Fitting a helical minibinder to a bacterial cell division protein

How can a small helical protein hold on to a surface that is partly greasy and partly charged? That was the problem posed by this site on a bacterial cell division protein, where valine, methionine and tryptophan lay near lysine and arginine. Nonpolar groups gain from being covered, whereas charged groups give up their water reluctantly and need well-placed partners. Every structure and change in binding described here came from computation, and none was measured.

The target had this sequence: MTVDEIVCHFGTIKKTAEFYGVTPEAVSMWKRRAGGLIPKSRALEAELRTRGKLKYRTDLYEKVQIQVNKRVVEN

The starting design, a 91-residue minibinder, read: SEEEVREILRHIRKLRDTIRGFREILRNIGSEEGEELAKRLRRLRRRLEKIERGVHRGEDVDQLKRNVAEVQFEIDDVRDEILELIIRLRQ

The predicted pose of the binder on its target:
Amino acid sequence: MTVDEIVCHFGTIKKTAEFYGVTPEAVSMWKRRAGGLIPKSRALEAELRTRGKLKYRTDLYEKVQIQVNKRVVEN
Amino acid sequence: SEEEVREILRHIRKLRDTIRGFREILRNIGSEEGEELAKRLRRLRRRLEKIERGVHRGEDVDQLKRNVAEVQFEIDDVRDEILELIIRLRQ
Repeated sequence: MTVDEIVCHFGTIKKTAEFYGVTPEAVSMWKRRAGGLIPKSRALEAELRTRGKLKYRTDLYEKVQIQVNKRVVEN
Repeated sequence: SEEEVREILRHIRKLRDTIRGFREILRNIGSEEGEELAKRLRRLRRRLEKIERGVHRGEDVDQLKRNVAEVQFEIDDVRDEILELIIRLRQ
């Protein structure tokens, strides 16, 4: 789940921050993560609390990890 | 502003509570990997204490917000690592 996806669901960074009980600055900082993905635990939390309207999507986190590993090995 | 300062302090308190909860989980696990995560959490708690002192000294509000957000970022990393540790232990 990307930061853009979660922010789109809640409408604003501020509303997303309110959902998680974090600051808007913290949500914005998630954009620095590999692939722009939110932390796995935050994606799991969203799936549980939205009763499946948002999906964790394991494949996204595995795909990003593979790309990070390839970059480290080739460099 | 006074409202922004109160919000910063509220978030610092929340993060300290989160760290306490994670340390309790890690203590119950008792693994070597769990001890390394607990050490990282102690360092993060100390960073929060430093930020809180900065609030009381009247440091720049925007910088204080960024510093808190950086700690939140690292706590979320630890949260993910704790989750992965628990999953591996259930194997």

The binder presented mainly its third helix, from Lys65 to Glu84, to a stretch of the target running from Val22 to Arg42. Each candidate was made from the best design so far, the template, and compared with it. All substitutions were in the binder.

The first candidate, K65N, was predicted to be deleterious. The binder's Lys65, in the third helix, had rested against the target's Glu25, and with asparagine there the model could not place the binder reliably. A shorter, uncharged side chain may have lost both reach and attraction to that acid. The starting design remained the template.

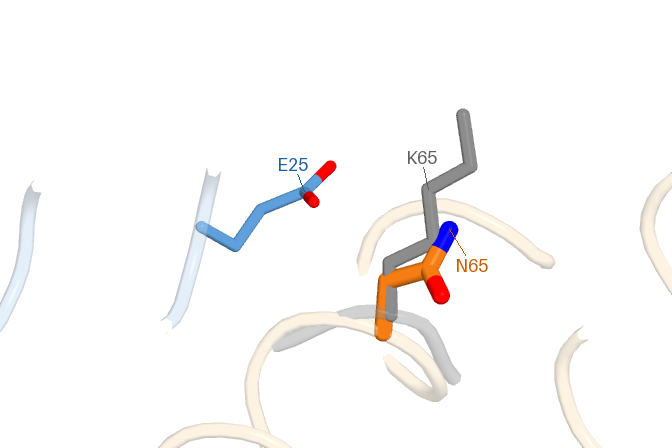
K65N near the target's Glu25, with the old side chain in gray, the new one in orange and target residues in blue. In every panel, a dashed line is a polar contact in that particular model; the discussion ignores those that don't recur across predictions.

D80T was expected to give a much weaker binder. Asp80, further along the helix, had lain against the target's Pro39 and Lys40 and hydrogen bonded to Ser41 and to the backbone of Lys40 and Ser41. The candidate had no dependable bound structure. A carboxylate suits backbone NH groups at the start of a helix, and threonine, neutral and branched, probably could not take over that role.

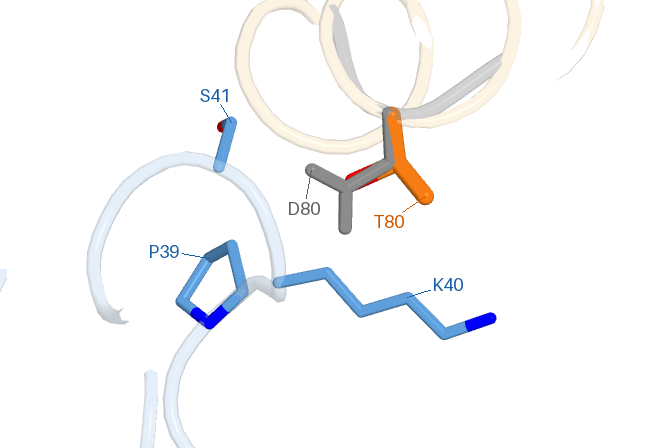
D80T laid onto the earlier design's pose, with the target's Pro39, Lys40 and Ser41.

E36R+E84D was predicted to be beneficial. Position 36, in the second helix, had no lasting contact with the target before or after, while Asp84 kept the salt bridge that Glu84 had made with the target's Lys40. A shorter acid or the change in overall charge could have helped, but the two were not separated. Both entered the template.

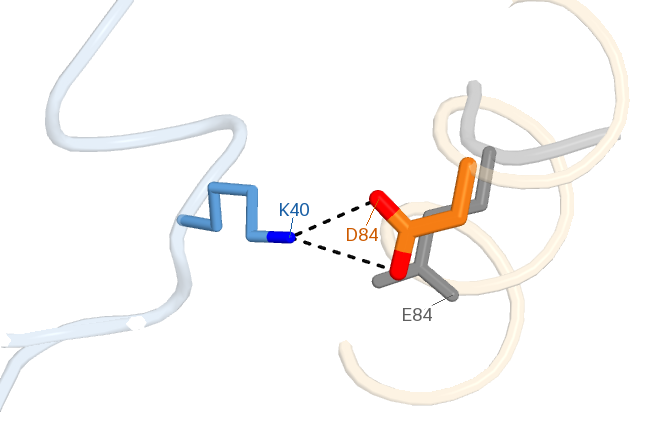
E84D beside the target's Lys40.

With D77E, the model expected a stronger binder. Either acid at this third-helix position formed a salt bridge with the target's Arg33, and the extra methylene perhaps let glutamate meet it more comfortably. Elsewhere, the binder's Gln72 picked up contact with the target's Val22, and its Phe73 lost a backbone hydrogen bond to Arg33. Glu77 was carried forward.

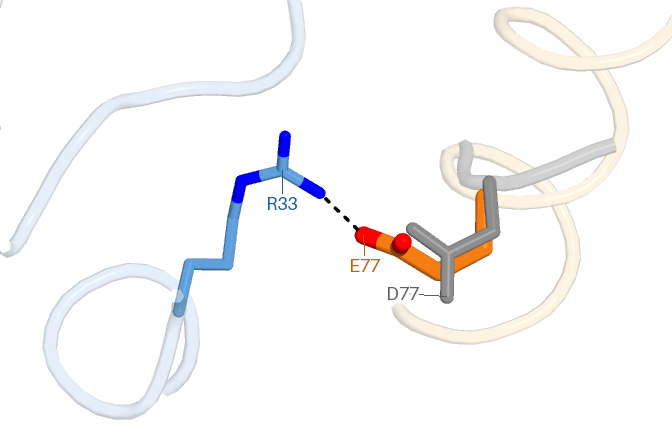
D77E beside the target's Arg33.

Q72E was predicted to be deleterious. Gln72 had sat against the target's Val22 and Ala26. Glutamate preserved those contacts and added hydrogen bonds to the side chain and backbone of the target's Thr23. The cost of putting a charge beside nonpolar groups may have offset the new bonds, and the template kept glutamine.

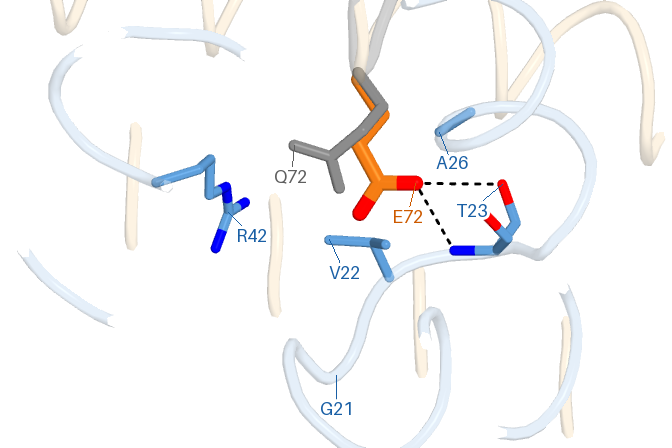
Q72E with the target's Val22, Thr23 and Ala26.

For A69G, the prediction was beneficial. The methyl group of Ala69 had pressed on the target's Glu25 and Met29, whereas glycine only grazed these and the nearby Thr23 and Ala26. Glycine usually destabilizes a helix, and the contacts did not explain the gain, though removing the methyl may have eased a tight fit. Gly69 joined the template.

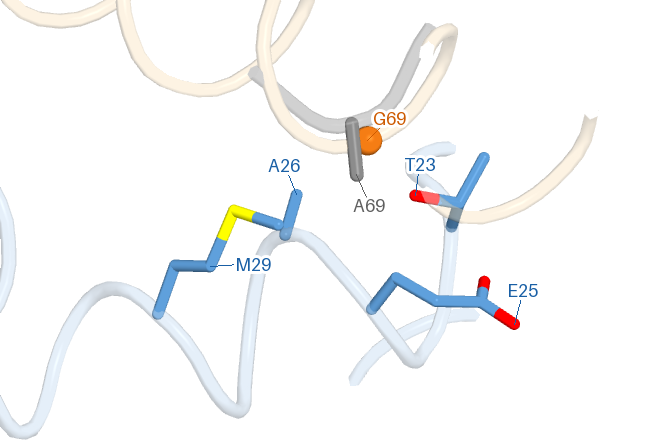
A69G facing the target's Thr23, Glu25, Ala26 and Met29.

Q72E+D76S was expected to be a far weaker binder. In the template, Gln72 covered the target's Val22 and Ala26, and Asp76, a turn further on, touched its Pro39 and formed a salt bridge with its Arg42. The candidate's placement was too uncertain to read contacts from, and this pair alone could not apportion the loss.

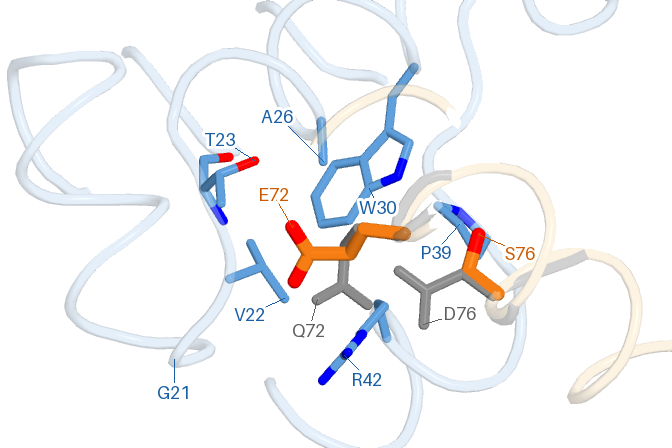
Q72E+D76S laid onto the earlier design's pose, with the target's Val22, Ala26, Pro39 and Arg42.

D76S by itself was predicted to be strongly deleterious, again without a trustworthy bound structure. This substitution was therefore enough for a loss of that size. Serine lacks the charge that Asp76 offered the target's Arg42, which was the likeliest reason.

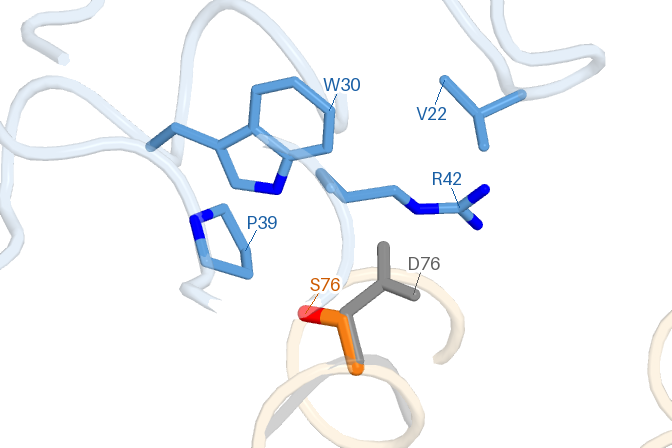
D76S laid onto the earlier design's pose, with the target's Pro39 and Arg42.

R79Q came out neutral in the prediction. The binder's Arg79 had leaned on the target's Ser41, close to the like charge of its Arg42. Glutamine kept the contact and removed that pairing, so any repulsion was apparently modest or balanced by something else. The template retained arginine.

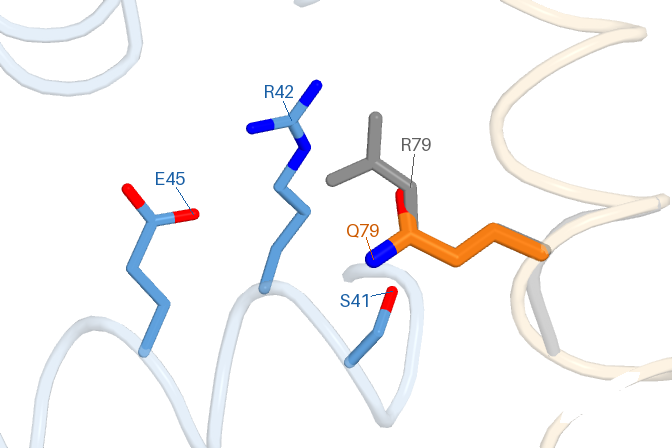
R79Q near the target's Ser41 and Arg42.

The model expected E3R+D76S to bind far more weakly. Glu3, in the first helix, had no persistent target contact, and Asp76 had paired with the target's Arg42. The model settled on no clear complex, so the distant charge reversal evidently did not make up for the serine.

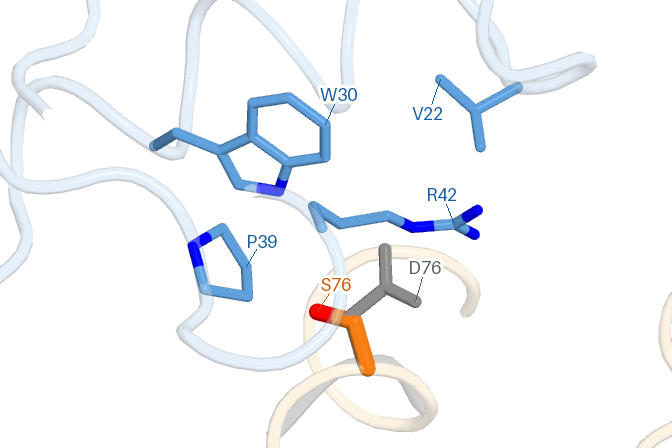
D76S laid onto the earlier design's pose, with the target's Trp30, Pro39 and Arg42.

Q72E, now on the template containing Gly69, was predicted to be neutral. Glutamate again lay against the target's Val22 and Ala26 and hydrogen bonded to its Thr23. The effect may have depended on the surroundings, but in neither setting did extra hydrogen bonds bring a gain. Gln72 stayed.

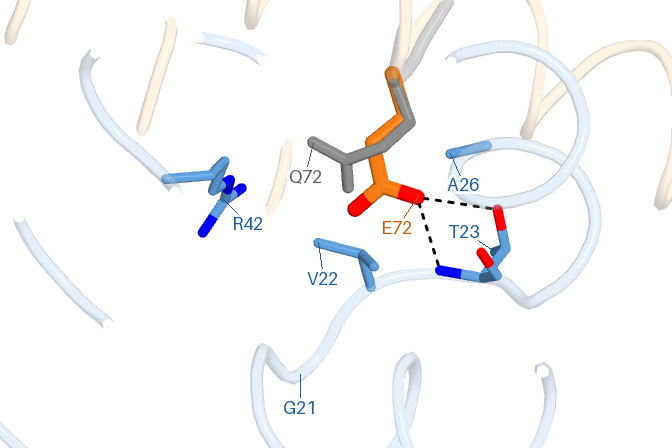
Q72E with the target's Val22, Thr23 and Ala26.

For E74N, the predicted effect was neutral. Although position 74 belonged to the third helix, neither glutamate nor asparagine engaged the target consistently, so there was little to gain or lose. The template was unchanged.

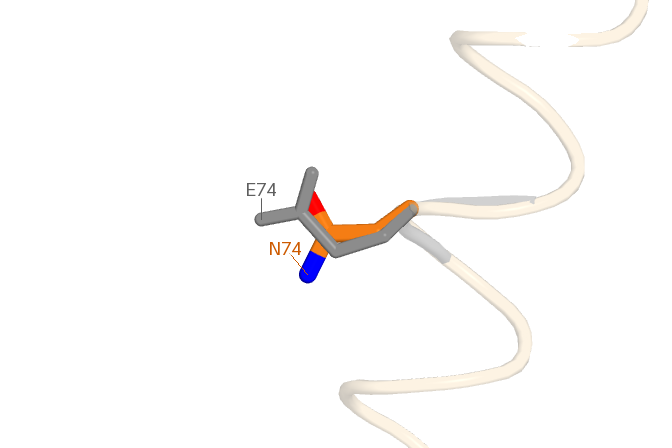
E74N, with no target residue close enough to be drawn.

E70S+R79L was expected to make a much weaker binder. Glu70 had lain along the target's Met29 and Arg79 against its Ser41, and the candidate could not be positioned with confidence. Serine may have been too short to cover methionine, or leucine ill suited to polar surroundings. Neither was tested alone.

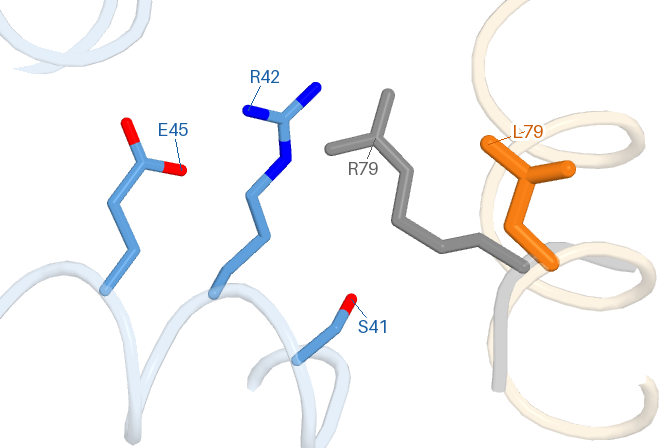
R79L laid onto the earlier design's pose, with the target's Ser41, Arg42 and Glu45.

E77D was predicted to be deleterious. Returning to aspartate preserved the salt bridge with the target's Arg33, so the charge pairing did not account for the difference. The comparison had now favored glutamate in both directions, which suggested that reach mattered. Glu77 remained.

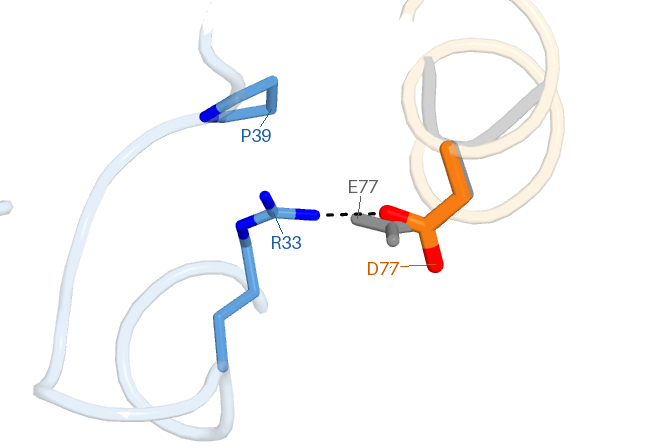
E77D near the target's Arg33 and Pro39.

R40F+R66Q+E74N was expected to be a stronger binder. In the binder's second helix, Arg40 had made no stable contact, whereas Phe40 met the target's Asn75. In the third, Arg66 had only brushed the target's Glu25 and Met29, and Gln66 settled against Met29. Position 74 stayed clear of the target, and the binder's Lys65 picked up contact with Glu25. Since E74N had been neutral alone, the new contacts at 40 and 66 were plausible contributors, though neither was isolated. All three substitutions entered the template.

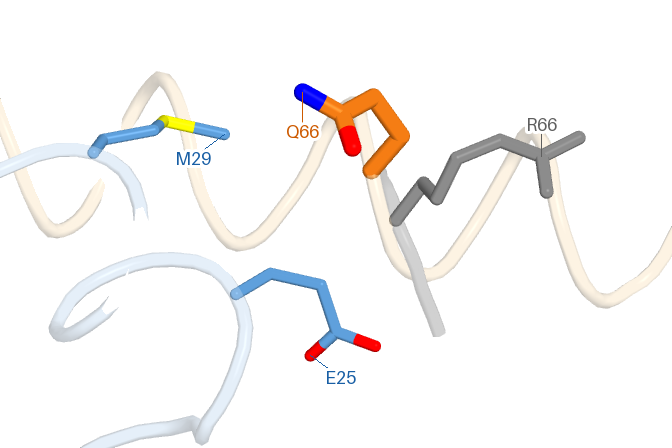
R66Q beside the target's Glu25 and Met29.

On that template, Q72E+D76S+R79Q was predicted to be deleterious. Glu72 kept its nonpolar contacts and again hydrogen bonded to the target's Thr23. Ser76 still touched the target's Pro39, but offered Arg42 a hydrogen bond in place of a salt bridge. Gln79 stayed against the target's Ser41, hydrogen bonded to it, and no longer set a positive charge beside Arg42. These bonds apparently fell short of replacing the ion pair.

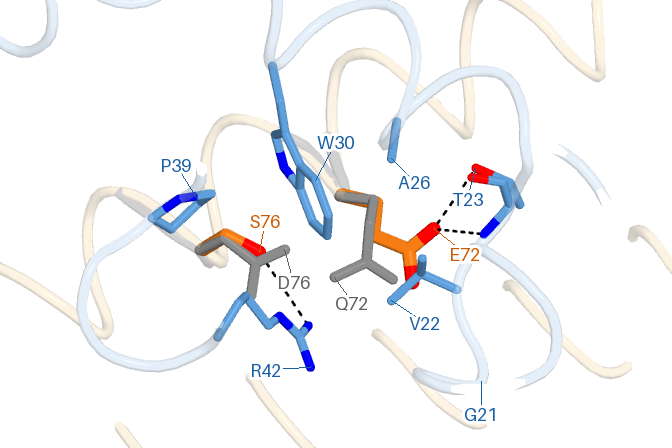
Q72E+D76S with the target's Val22, Thr23, Pro39 and Arg42.

Q72E+D76S on the same template was expected to be a far weaker binder. Glu72 behaved as before, while Ser76 touched the target's Pro39 and made no bond to Arg42. This candidate differed from the previous one only in retaining Arg79, so glutamine there had softened the loss. Perhaps Asp76 normally buffered the repulsion between the binder's Arg79 and the target's Arg42.

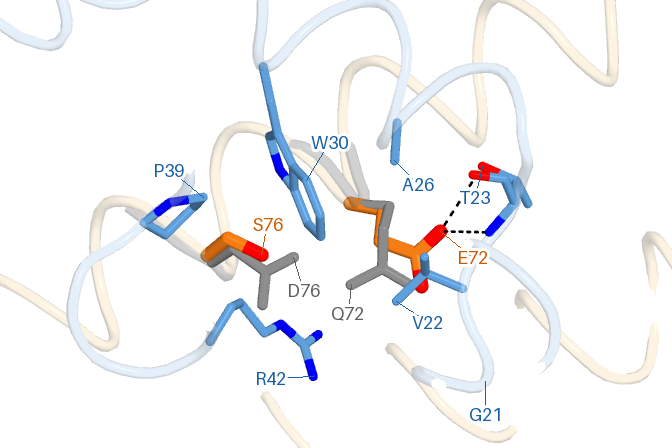
Q72E+D76S with the target's Thr23, Ala26, Pro39 and Arg42.

The prediction for A38I+E70Q was neutral. Position 38, in the second helix, had no regular target contact with either residue. Gln70 lay against the target's Met29 as Glu70 had, although the binder's Gln66 lost its own contact there. This hinted that position 70 did not need its charge. Neither substitution was kept.

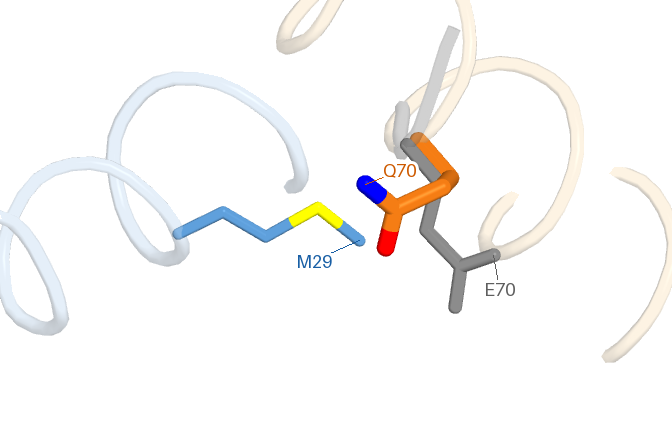
E70Q beside the target's Met29.

E77Y was predicted to be strongly deleterious. Glu77 had formed a salt bridge with the target's Arg33, and tyrosine found no consistent partner. An aromatic ring can stack on arginine, but here it seemed to give up the charge pairing for nothing in return.

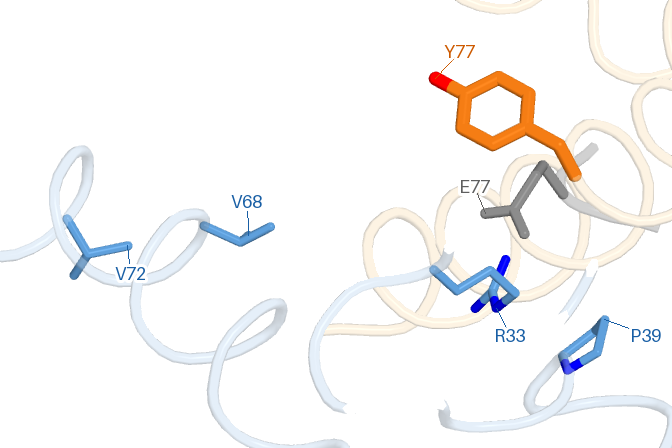
E77Y near the target's Arg33 and Pro39.

The best design overall was thus the template carrying E36R+R40F+R66Q+A69G+D77E+E74N+E84D. It was expected to be a much stronger binder than the start, and its interface was modelled with confidence.

Its sequence was: SEEEVREILRHIRKLRDTIRGFREILRNIGSEEGERLAKFLRRLRRRLEKIERGVHRGEDVDQLKQNVGEVQFNIDEVRDEILDLIIRLRQ

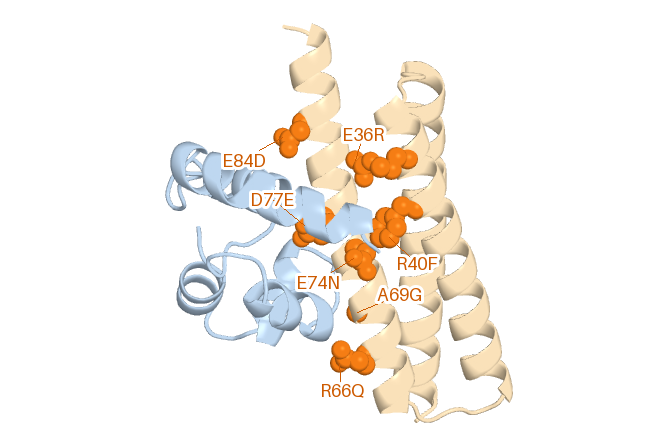
The final complex, with the target in pale blue, the binder in pale orange and side chains that differ from the start as orange spheres.

What did this target want? Above all, the predictions favored acids along the binder's third helix: Asp76 for the target's Arg42, glutamate over aspartate at 77 for Arg33, and Asp80 for the Lys40 and Ser41 backbone and, in the final model, Arg33 too. An acid at 84 paired with the target's Lys40. Beside these, they favored Lys65 against the target's Glu25, glycine over alanine at 69, and glutamine at 72 over Val22 and Ala26. Glutamate or glutamine at 70 covered the target's Met29, as did Gln66, which arrived together with Phe40 at the target's Asn75. The binder's Phe73, against Met29, Trp30 and Arg33, and His11, against Val22 and Thr23, were never varied. Position 79 accepted arginine or glutamine, and 74 glutamate or asparagine.

The predictions argued against asparagine at 65, serine with leucine at 70 and 79, and counting on extra hydrogen bonds from an acid at 72. Most clearly, they disfavored the uncharged replacements tried at 76, 77 and 80.